The target is the UPF0122 protein IAD46_01350, from the Terrabacteria group.

Target sequence: MTIEKRAELIDCYDAYRSLLTPKQQIYFEAYYFDDWSITEIALNHAVSRNAVFDQIKRVSAILEEYEEKLAFIAKRKKIEELDIPQSIKEKILEIIKE

Starting minibinder sequence: GPPPKDDRPLLEVFQEYQAKYRALDEEYERKLAAGGDPAALKEEYLAKHREIVREFKEAFQPRYEDPENKRKFLEEWEKAEAAQ

The two are predicted to dock like this:
């Protein structure tokens, strides 16, 4: 996974995490934010390695699918390019994220 | 808190906590199927999960850090997962 694709996936997580199950959230954060290996996640959460691997793959695919359908990240980039005050950009982003 | 409770093999401690996570998963799914509020159930799940992780770390981590205990656990864990 390239550095740019990893950053995009993390942006998708921040945008869409409220739509994830609690297990999806837990394992995504351990893997991508805490940089734990599959084995470390399994050991520290007392779960099977297969269960961890399957959930990480599933979460990544779901986040990419949400961005394909909703395009919040793409819309945020376009809003940030506008020549308007940052406080206004933030208000617009709050509205479309609701 | 209570004294160190446990001189069982580390694999048995690990499997006890696997069962606790399964019970939490089943409780969450049952409450969703019964029409519970998904956002409230997610918050409840995350809080209970965090508590189980804390309990597990207290029961497992100190003994796991001994190199002999670690080596024996990893060998037993590998065999147990391969048998499934």
């Amino acid at each position: 996974m390239t550095i740019e694709k990893r950053a995009e996936l993390i942006d998708c997580y921040d945008a869409y995490r409220s739509l994830l199950t609690p297990k999806q959230q837990i394992y995504f954060e351990a893997y991508y934010f805490d940089d734990w290996s599959i084995t470390e996640i399994a050991l520290n959460h007392a779960v099977s390695r297969n269960a961890v691997f399957d959930q990480i793959k599933r979460v990544s695919a779901i986040l990419e699918e949400y961005e394909e359908k909703l395009a919040f990240i793409a819309k945020r980039k376009k809003i940030e390019e506008l020549d308007i005050p940052q406080s206004i950009k933030e208000k617009i982003l709050e509205i479309i994220k609701e | 808190g209570p004294p160190p409770k446990d001189d069982r093999p580390l694999l048995e401690v690990f499997q006890e906590y696997q069962a606790k996570y399964r019970a939490l998963d089943e409780e969450y799914e049952r409450k969703l199927a019964a029409g519970g509020d998904p956002a409230a159930l997610k918050e409840e799940y995350l809080a209970k999960h965090r508590e189980i992780v804390r309990e597990f770390k207290e029961a497992f981590q100190p003994r796991y850090e001994d190199p002999e205990n670690k080596r024996k656990f990893l060998e037993e864990w590998e065999k147990a997962e391969a048998a499934q």

All structures and changes in binding described here are computed predictions, not measurements.

## Candidate 1: glutamine 18 to valine

Gln18, in the binder's first helix, rests against target Ala46. With valine in its place, computed binding holds level and the parent stays. Val18 still meets Ala46, so this contact seems not to need the amide.

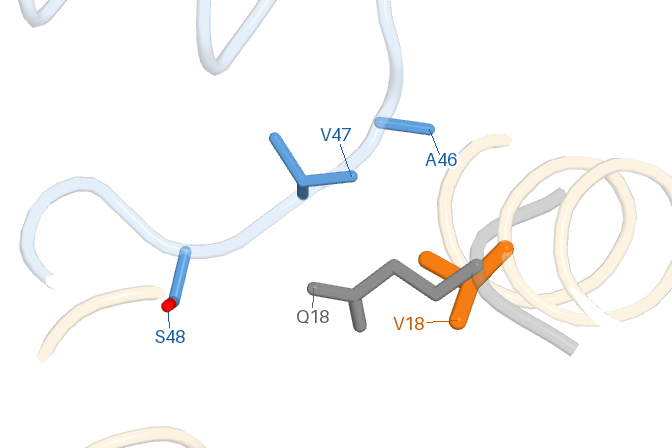
Glutamine 18 (gray) to valine (orange), with target Ala46, Val47 and Ser48 in blue. Here and below, any dashes link polar atoms that lie close in one sampled model; the text counts only contacts that most of the models share.

## Candidate 2: leucine 46 to valine

In the binder's second helix, Leu46 lies against target Pro22 and Ile26. Shortening it to valine is predicted to be harmful, and the mutation is dropped. Val46 loses Ile26 and only grazes Pro22, while binder Lys42 loses its hydrogen bond to the backbone of target Arg17. Valine probably lacks the reach to cover this hydrophobic patch.

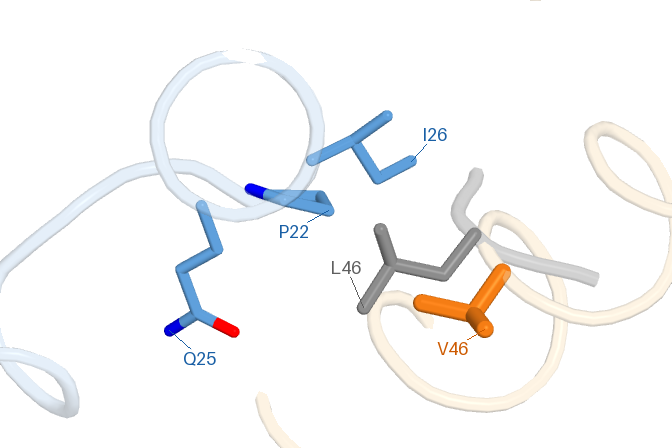
Leucine 46 to valine, with target Pro22, Gln25 and Ile26.

## Candidate 3: glutamate 78 to leucine

Glu78, in the binder's third helix, forms a salt bridge with target Arg49. Leucine is predicted to be harmless here, but is not kept. It hardly reaches Arg49, and the bridge may be dispensable because binder Glu81 pairs with the same arginine.

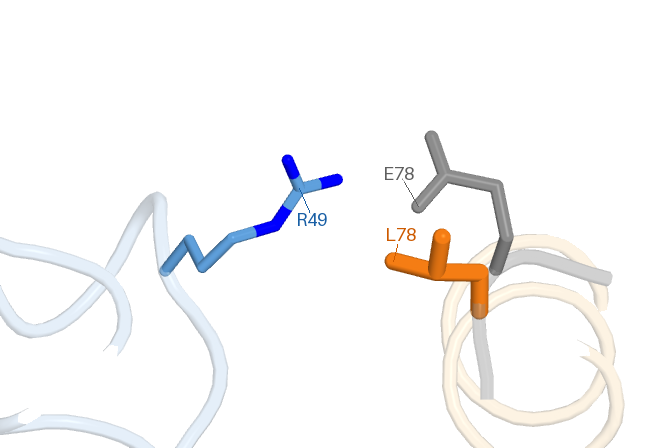
Glutamate 78 to leucine, with target Arg49.

## Candidate 4: tryptophan 77 to asparagine

The binder's Trp77 spreads across target Thr39, Ala42, Leu43 and Arg49. Asparagine leaves computed binding about where it was, and the parent stands. Asn77 has no lasting contact with the target, and the contacts do not explain why losing so much packing costs so little.

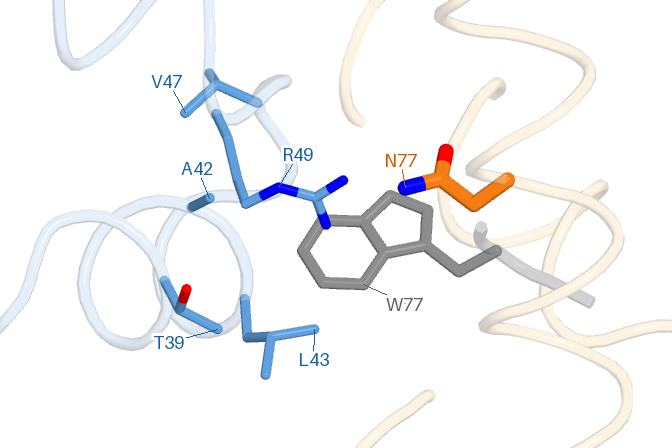
Tryptophan 77 to asparagine, with target Thr39, Ala42, Leu43 and Arg49.

## Candidate 5: lysine 42 to glutamate

Binder Lys42 leans on target Pro22 and hydrogen-bonds to Gln25 and to the backbone of Arg17 and Leu20. Reversing its charge is predicted to be harmless, and lysine stays. Glu42 holds Pro22 and Gln25 but gives up the backbone bonds, while binder Phe14 gains target Val47. A positive charge appears unnecessary here.

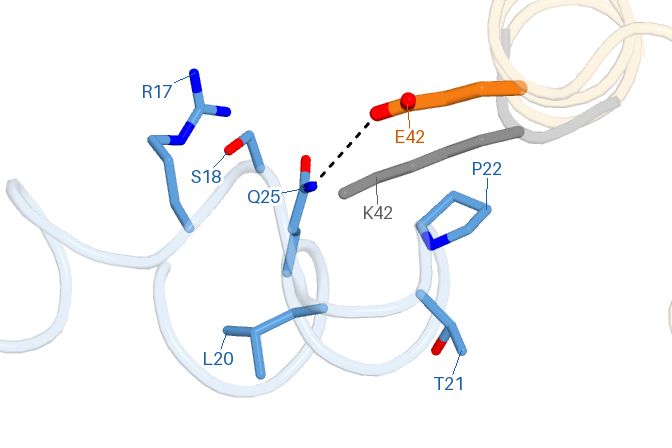
Lysine 42 to glutamate, with target Arg17, Leu20, Pro22 and Gln25.

## Candidate 6: lysine 42 to glycine

This mutation removes the side chain that reaches target Arg17, Leu20, Pro22 and Gln25. Computed binding is essentially unchanged, so the parent remains. Gly42 only brushes Pro22, and binder Phe14 again picks up target Val47. The lysine's net contribution may be small, perhaps because its bonds only just repay the cost of immobilizing and desolvating it.

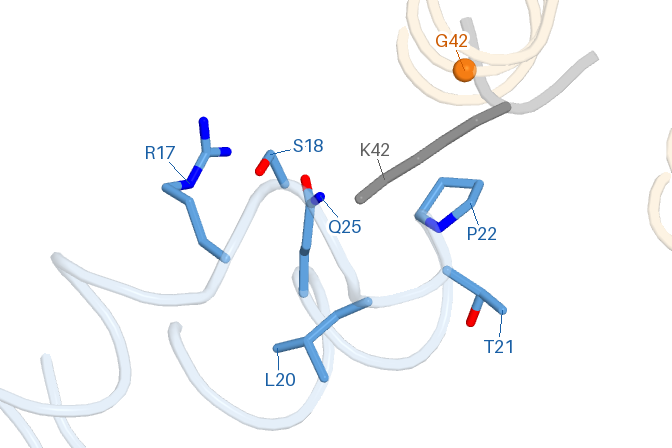
Lysine 42 to glycine, with target Arg17, Leu20, Pro22 and Gln25.

## Candidate 7: glutamate 81 to glutamine

Binder Glu81 makes a salt bridge to target Arg49. The neutral amide makes little difference to computed binding and is not adopted. Gln81 sits against target Ser48 and hydrogen-bonds to the Arg49 backbone, which may offset the lost charge pair.

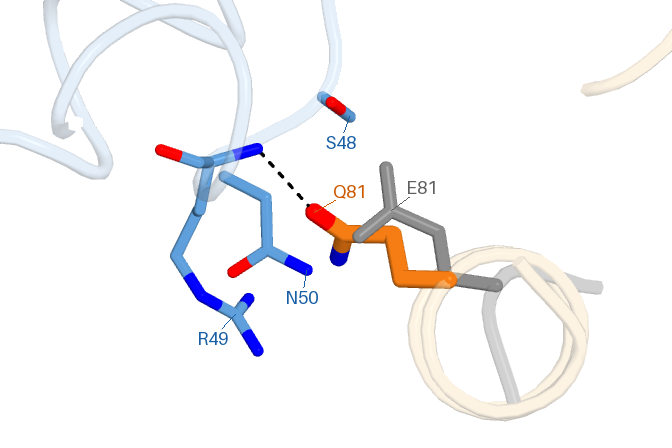
Glutamate 81 to glutamine, with target Ser48, Arg49 and Asn50.

## Candidate 8: tryptophan 77 to isoleucine

Isoleucine replaces the broad ring covering target Thr39, Ala42, Leu43 and Arg49. Computed binding goes down, and tryptophan is retained. Ile77 makes no stable target contact, but neither does the tolerated asparagine, so lost packing alone cannot be the reason. The beta-branched side chain may fit this stretch of helix poorly.

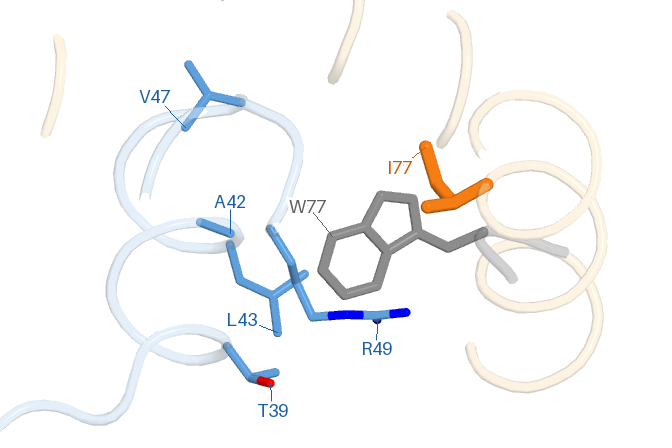
Tryptophan 77 to isoleucine, with target Thr39, Ala42, Leu43 and Arg49.

## Candidate 9: phenylalanine 73 to tyrosine

Phe73, in the binder's third helix, presses against target Leu43. Adding a hydroxyl is predicted to be harmful, and the parent stays. Tyr73 still contacts Leu43, so the penalty may come from crowding or from placing a polar group in hydrophobic surroundings.

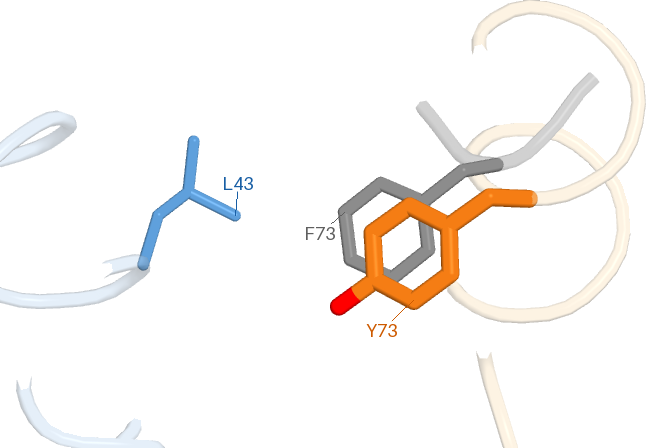
Phenylalanine 73 to tyrosine, with target Leu43.

## Candidate 10: aspartate 25 to isoleucine

Asp25, in the binder's first helix, forms a salt bridge with target Lys23. With isoleucine, computed binding goes down sharply, and the candidate is discarded. The variant cannot be placed reliably on the target, so its contacts are unknown. The charge pair probably helps anchor the binder, and a hydrocarbon side chain offers the lysine's charge no partner.

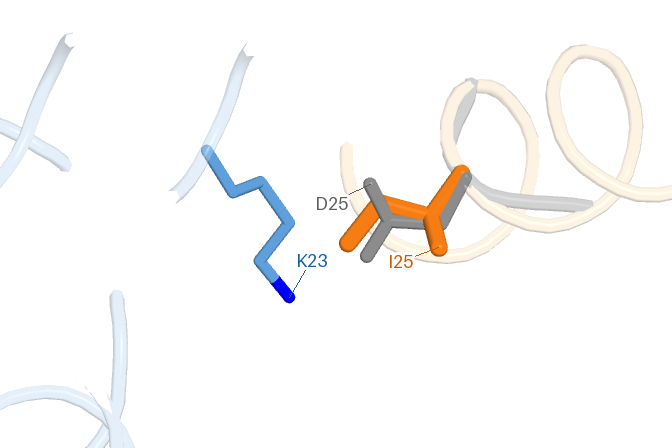
Aspartate 25 to isoleucine, with target Lys23 and the variant overlaid on the parent's pose.

## Candidate 11: phenylalanine 14 to methionine

The ring of binder Phe14 touches target Leu43 and Ala46. Methionine is predicted to be harmless, though it is not carried forward. Met14 keeps Ala46 and loses Leu43, suggesting that a flexible hydrophobic chain can stand in for this ring.

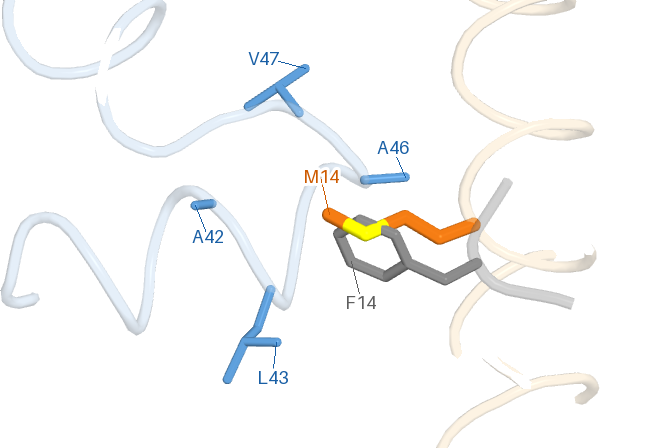
Phenylalanine 14 to methionine, with target Ala42, Leu43, Ala46 and Val47.

## Candidate 12: lysine 42 to tyrosine

A large aromatic residue replaces the lysine that contacts target Arg17, Leu20, Pro22 and Gln25. Computed binding scarcely moves, and the parent is unchanged. Tyr42 lies against Pro22 and Gln25 and hydrogen-bonds to the latter, without the backbone bonds. Binder Phe14 gains target Val47 while binder Leu46 loses Pro22, so gains and losses may cancel.

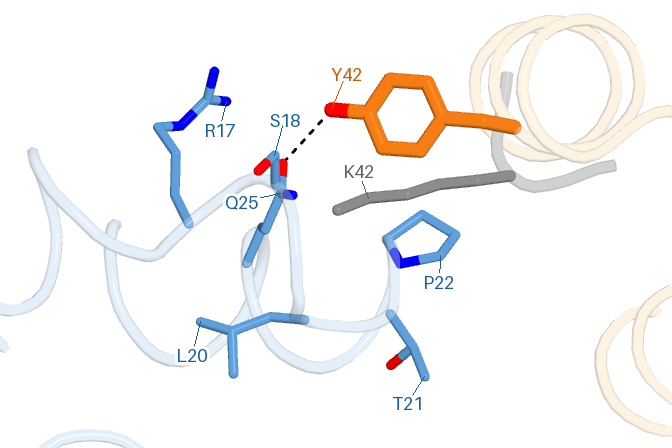
Lysine 42 to tyrosine, with target Arg17, Leu20, Pro22 and Gln25.

## Candidate 13: glutamate 78 to glutamine

Glutamine keeps the shape of binder Glu78 but removes the charge that pairs with target Arg49. The predicted effect is neutral, and glutamate stays. Like leucine, Gln78 makes only marginal contact with Arg49, further evidence that this bridge can be spared.

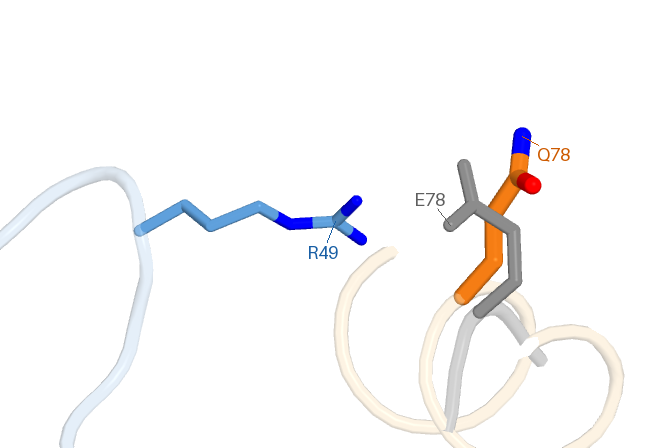
Glutamate 78 to glutamine, with target Arg49.

## Candidate 14: phenylalanine 73 to methionine

A flexible chain takes the place of the ring on target Leu43. Computed binding goes down, and the mutation is set aside. Met73 still reaches Leu43, but the interface shifts: binder Phe56 loses target Asn44, binder Phe14 and Tyr21 engage it, and binder Gln18 hydrogen-bonds to the Leu43 backbone. The rigid ring may help set how the binder sits.

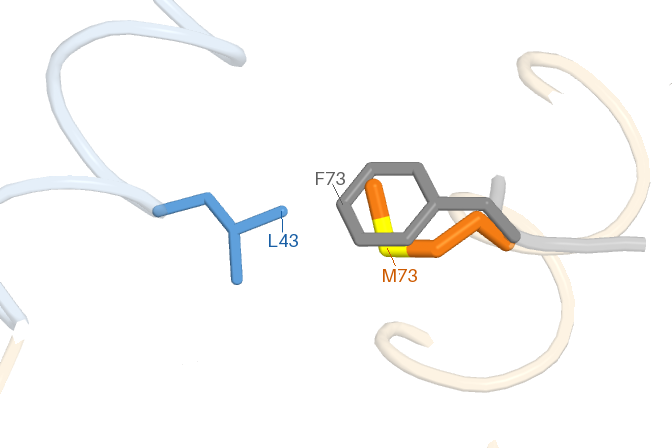
Phenylalanine 73 to methionine, with target Leu43 and the parent overlaid on the new pose.

## Candidate 15: lysine 42 to histidine

An imidazole ring replaces the lysine side chain that meets target Pro22, Gln25 and the backbone of Arg17 and Leu20. Computed binding goes up, and this candidate becomes the parent. His42 keeps the Pro22 packing and the Gln25 hydrogen bond, and binder Phe14 gains target Val47.

Glutamate makes the same contacts without benefit, so they do not explain the gain. A compact ring may fit beside Pro22 without displacing binder Leu46, as tyrosine seems to do.

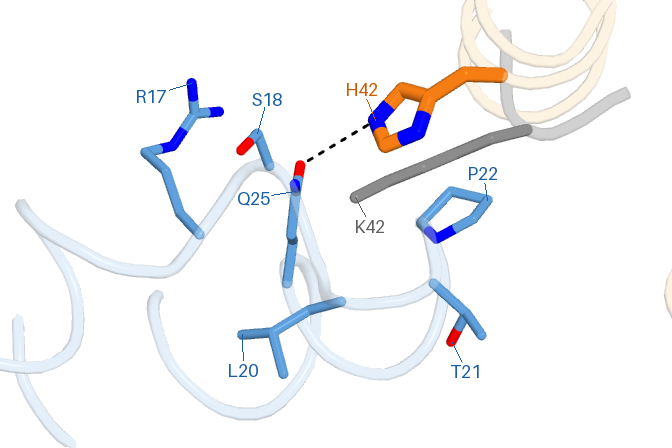
Lysine 42 to histidine, with target Arg17, Leu20, Pro22 and Gln25.

## Candidate 16: tyrosine 21 to phenylalanine

In the His42 parent, binder Tyr21 rests on target His45 and Ala46. Removing its hydroxyl is predicted to be helpful, and the parent now carries both mutations. Phe21 touches the same residues. The ring likely supplies the useful packing, and may be easier to bury without a polar group.

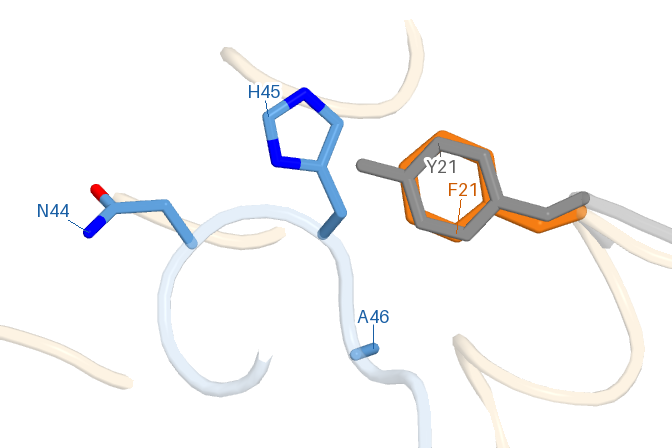
Tyrosine 21 to phenylalanine, with target Asn44, His45 and Ala46.

## Candidate 17: lysine 72 to glutamate

Lys72, in the binder's third helix, has no persistent contact with the target. Computed binding stays level when its charge is reversed, and the mutation is not kept. Glu72 also stays clear of the target, which probably explains the tolerance.

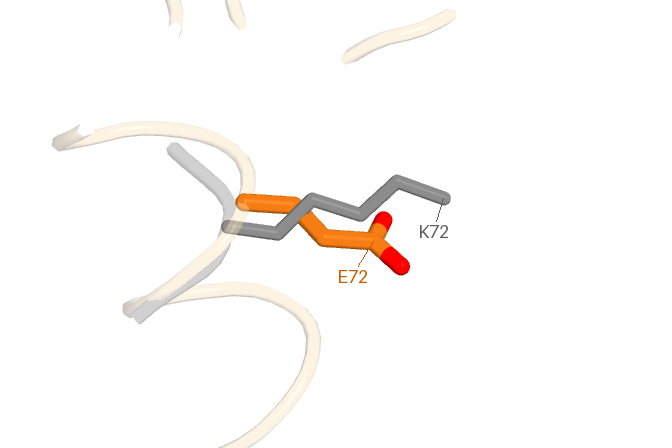
Lysine 72 to glutamate, with no target residue near enough to show.

## Candidate 18: phenylalanine 73 to leucine

A smaller, branched side chain replaces the ring against target Leu43. The mutation is predicted to be very harmful and is rejected. Leu73 only skims Leu43, and new contacts from binder His42 to target Gln25 and from binder Trp77 to target Ser48 do not compensate. Together with tyrosine and methionine, this suggests a site suited to a flat, wholly nonpolar ring.

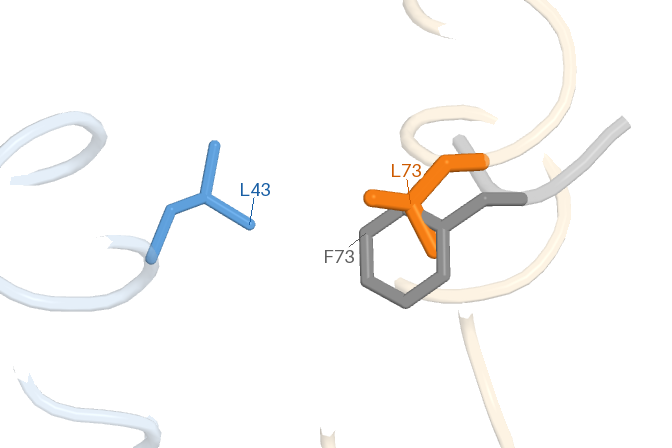
Phenylalanine 73 to leucine, with target Leu43.

## Candidate 19: phenylalanine 56 to leucine

In the current parent, Phe56 of the second helix lies against target Asn44 and Ala46. Leucine is predicted to be harmless, and the parent stands. Leu56 preserves these contacts, so aromaticity seems optional here. Elsewhere, binder Gln18 gains a hydrogen bond to the Ala46 backbone and binder Phe14 loses target Val47.

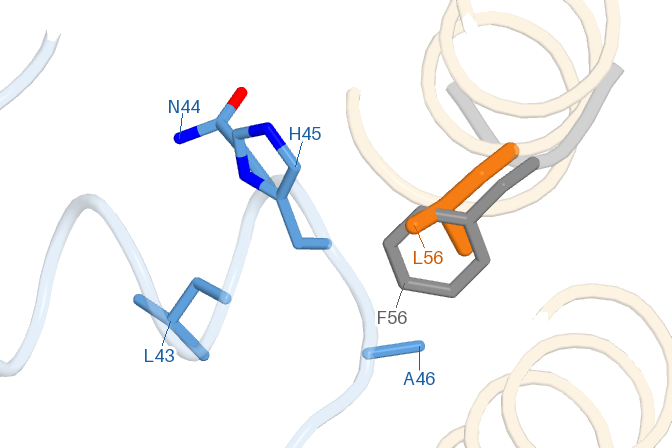
Phenylalanine 56 to leucine, with target Leu43, Asn44, His45 and Ala46.

## What the predictions favor

The best design is candidate 16, which combines lysine 42 to histidine with tyrosine 21 to phenylalanine. Its computed binding is far above that of the start, and its interface is modelled with confidence.

Final sequence: GPPPKDDRPLLEVFQEYQAKFRALDEEYERKLAAGGDPAALHEEYLAKHREIVREFKEAFQPRYEDPENKRKFLEEWEKAEAAQ

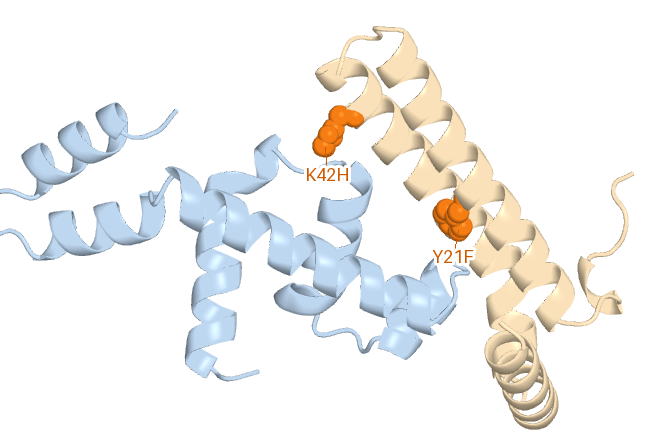
The final complex, with the target pale blue, the binder pale orange and the mutated side chains, Phe21 and His42, as orange spheres.

The predictions favor a binder that covers two target patches, one around Pro22, Lys23 and Ile26 and the other from Leu43 to Ala46. At the first, they favor binder Asp25 as a charge partner for Lys23, binder Leu46 for its reach to Pro22 and Ile26, and a compact, hydrogen-bonding histidine at binder position 42, beside target Pro22 and Gln25. At the second, they favor plain phenyl rings: binder Phe73 on Leu43, and binder Phe21 on His45 and Ala46.

The largest predicted penalties come from isoleucine at binder position 25 and leucine at 73. Tyrosine or methionine at 73, valine at 46 and isoleucine at 77 are also best avoided, although 77 accepts asparagine. Binder positions 14, 18, 56, 72, 78 and 81 tolerate the mutations tried, but only one at a time has been modelled, so removing both acidic partners of target Arg49 remains untested.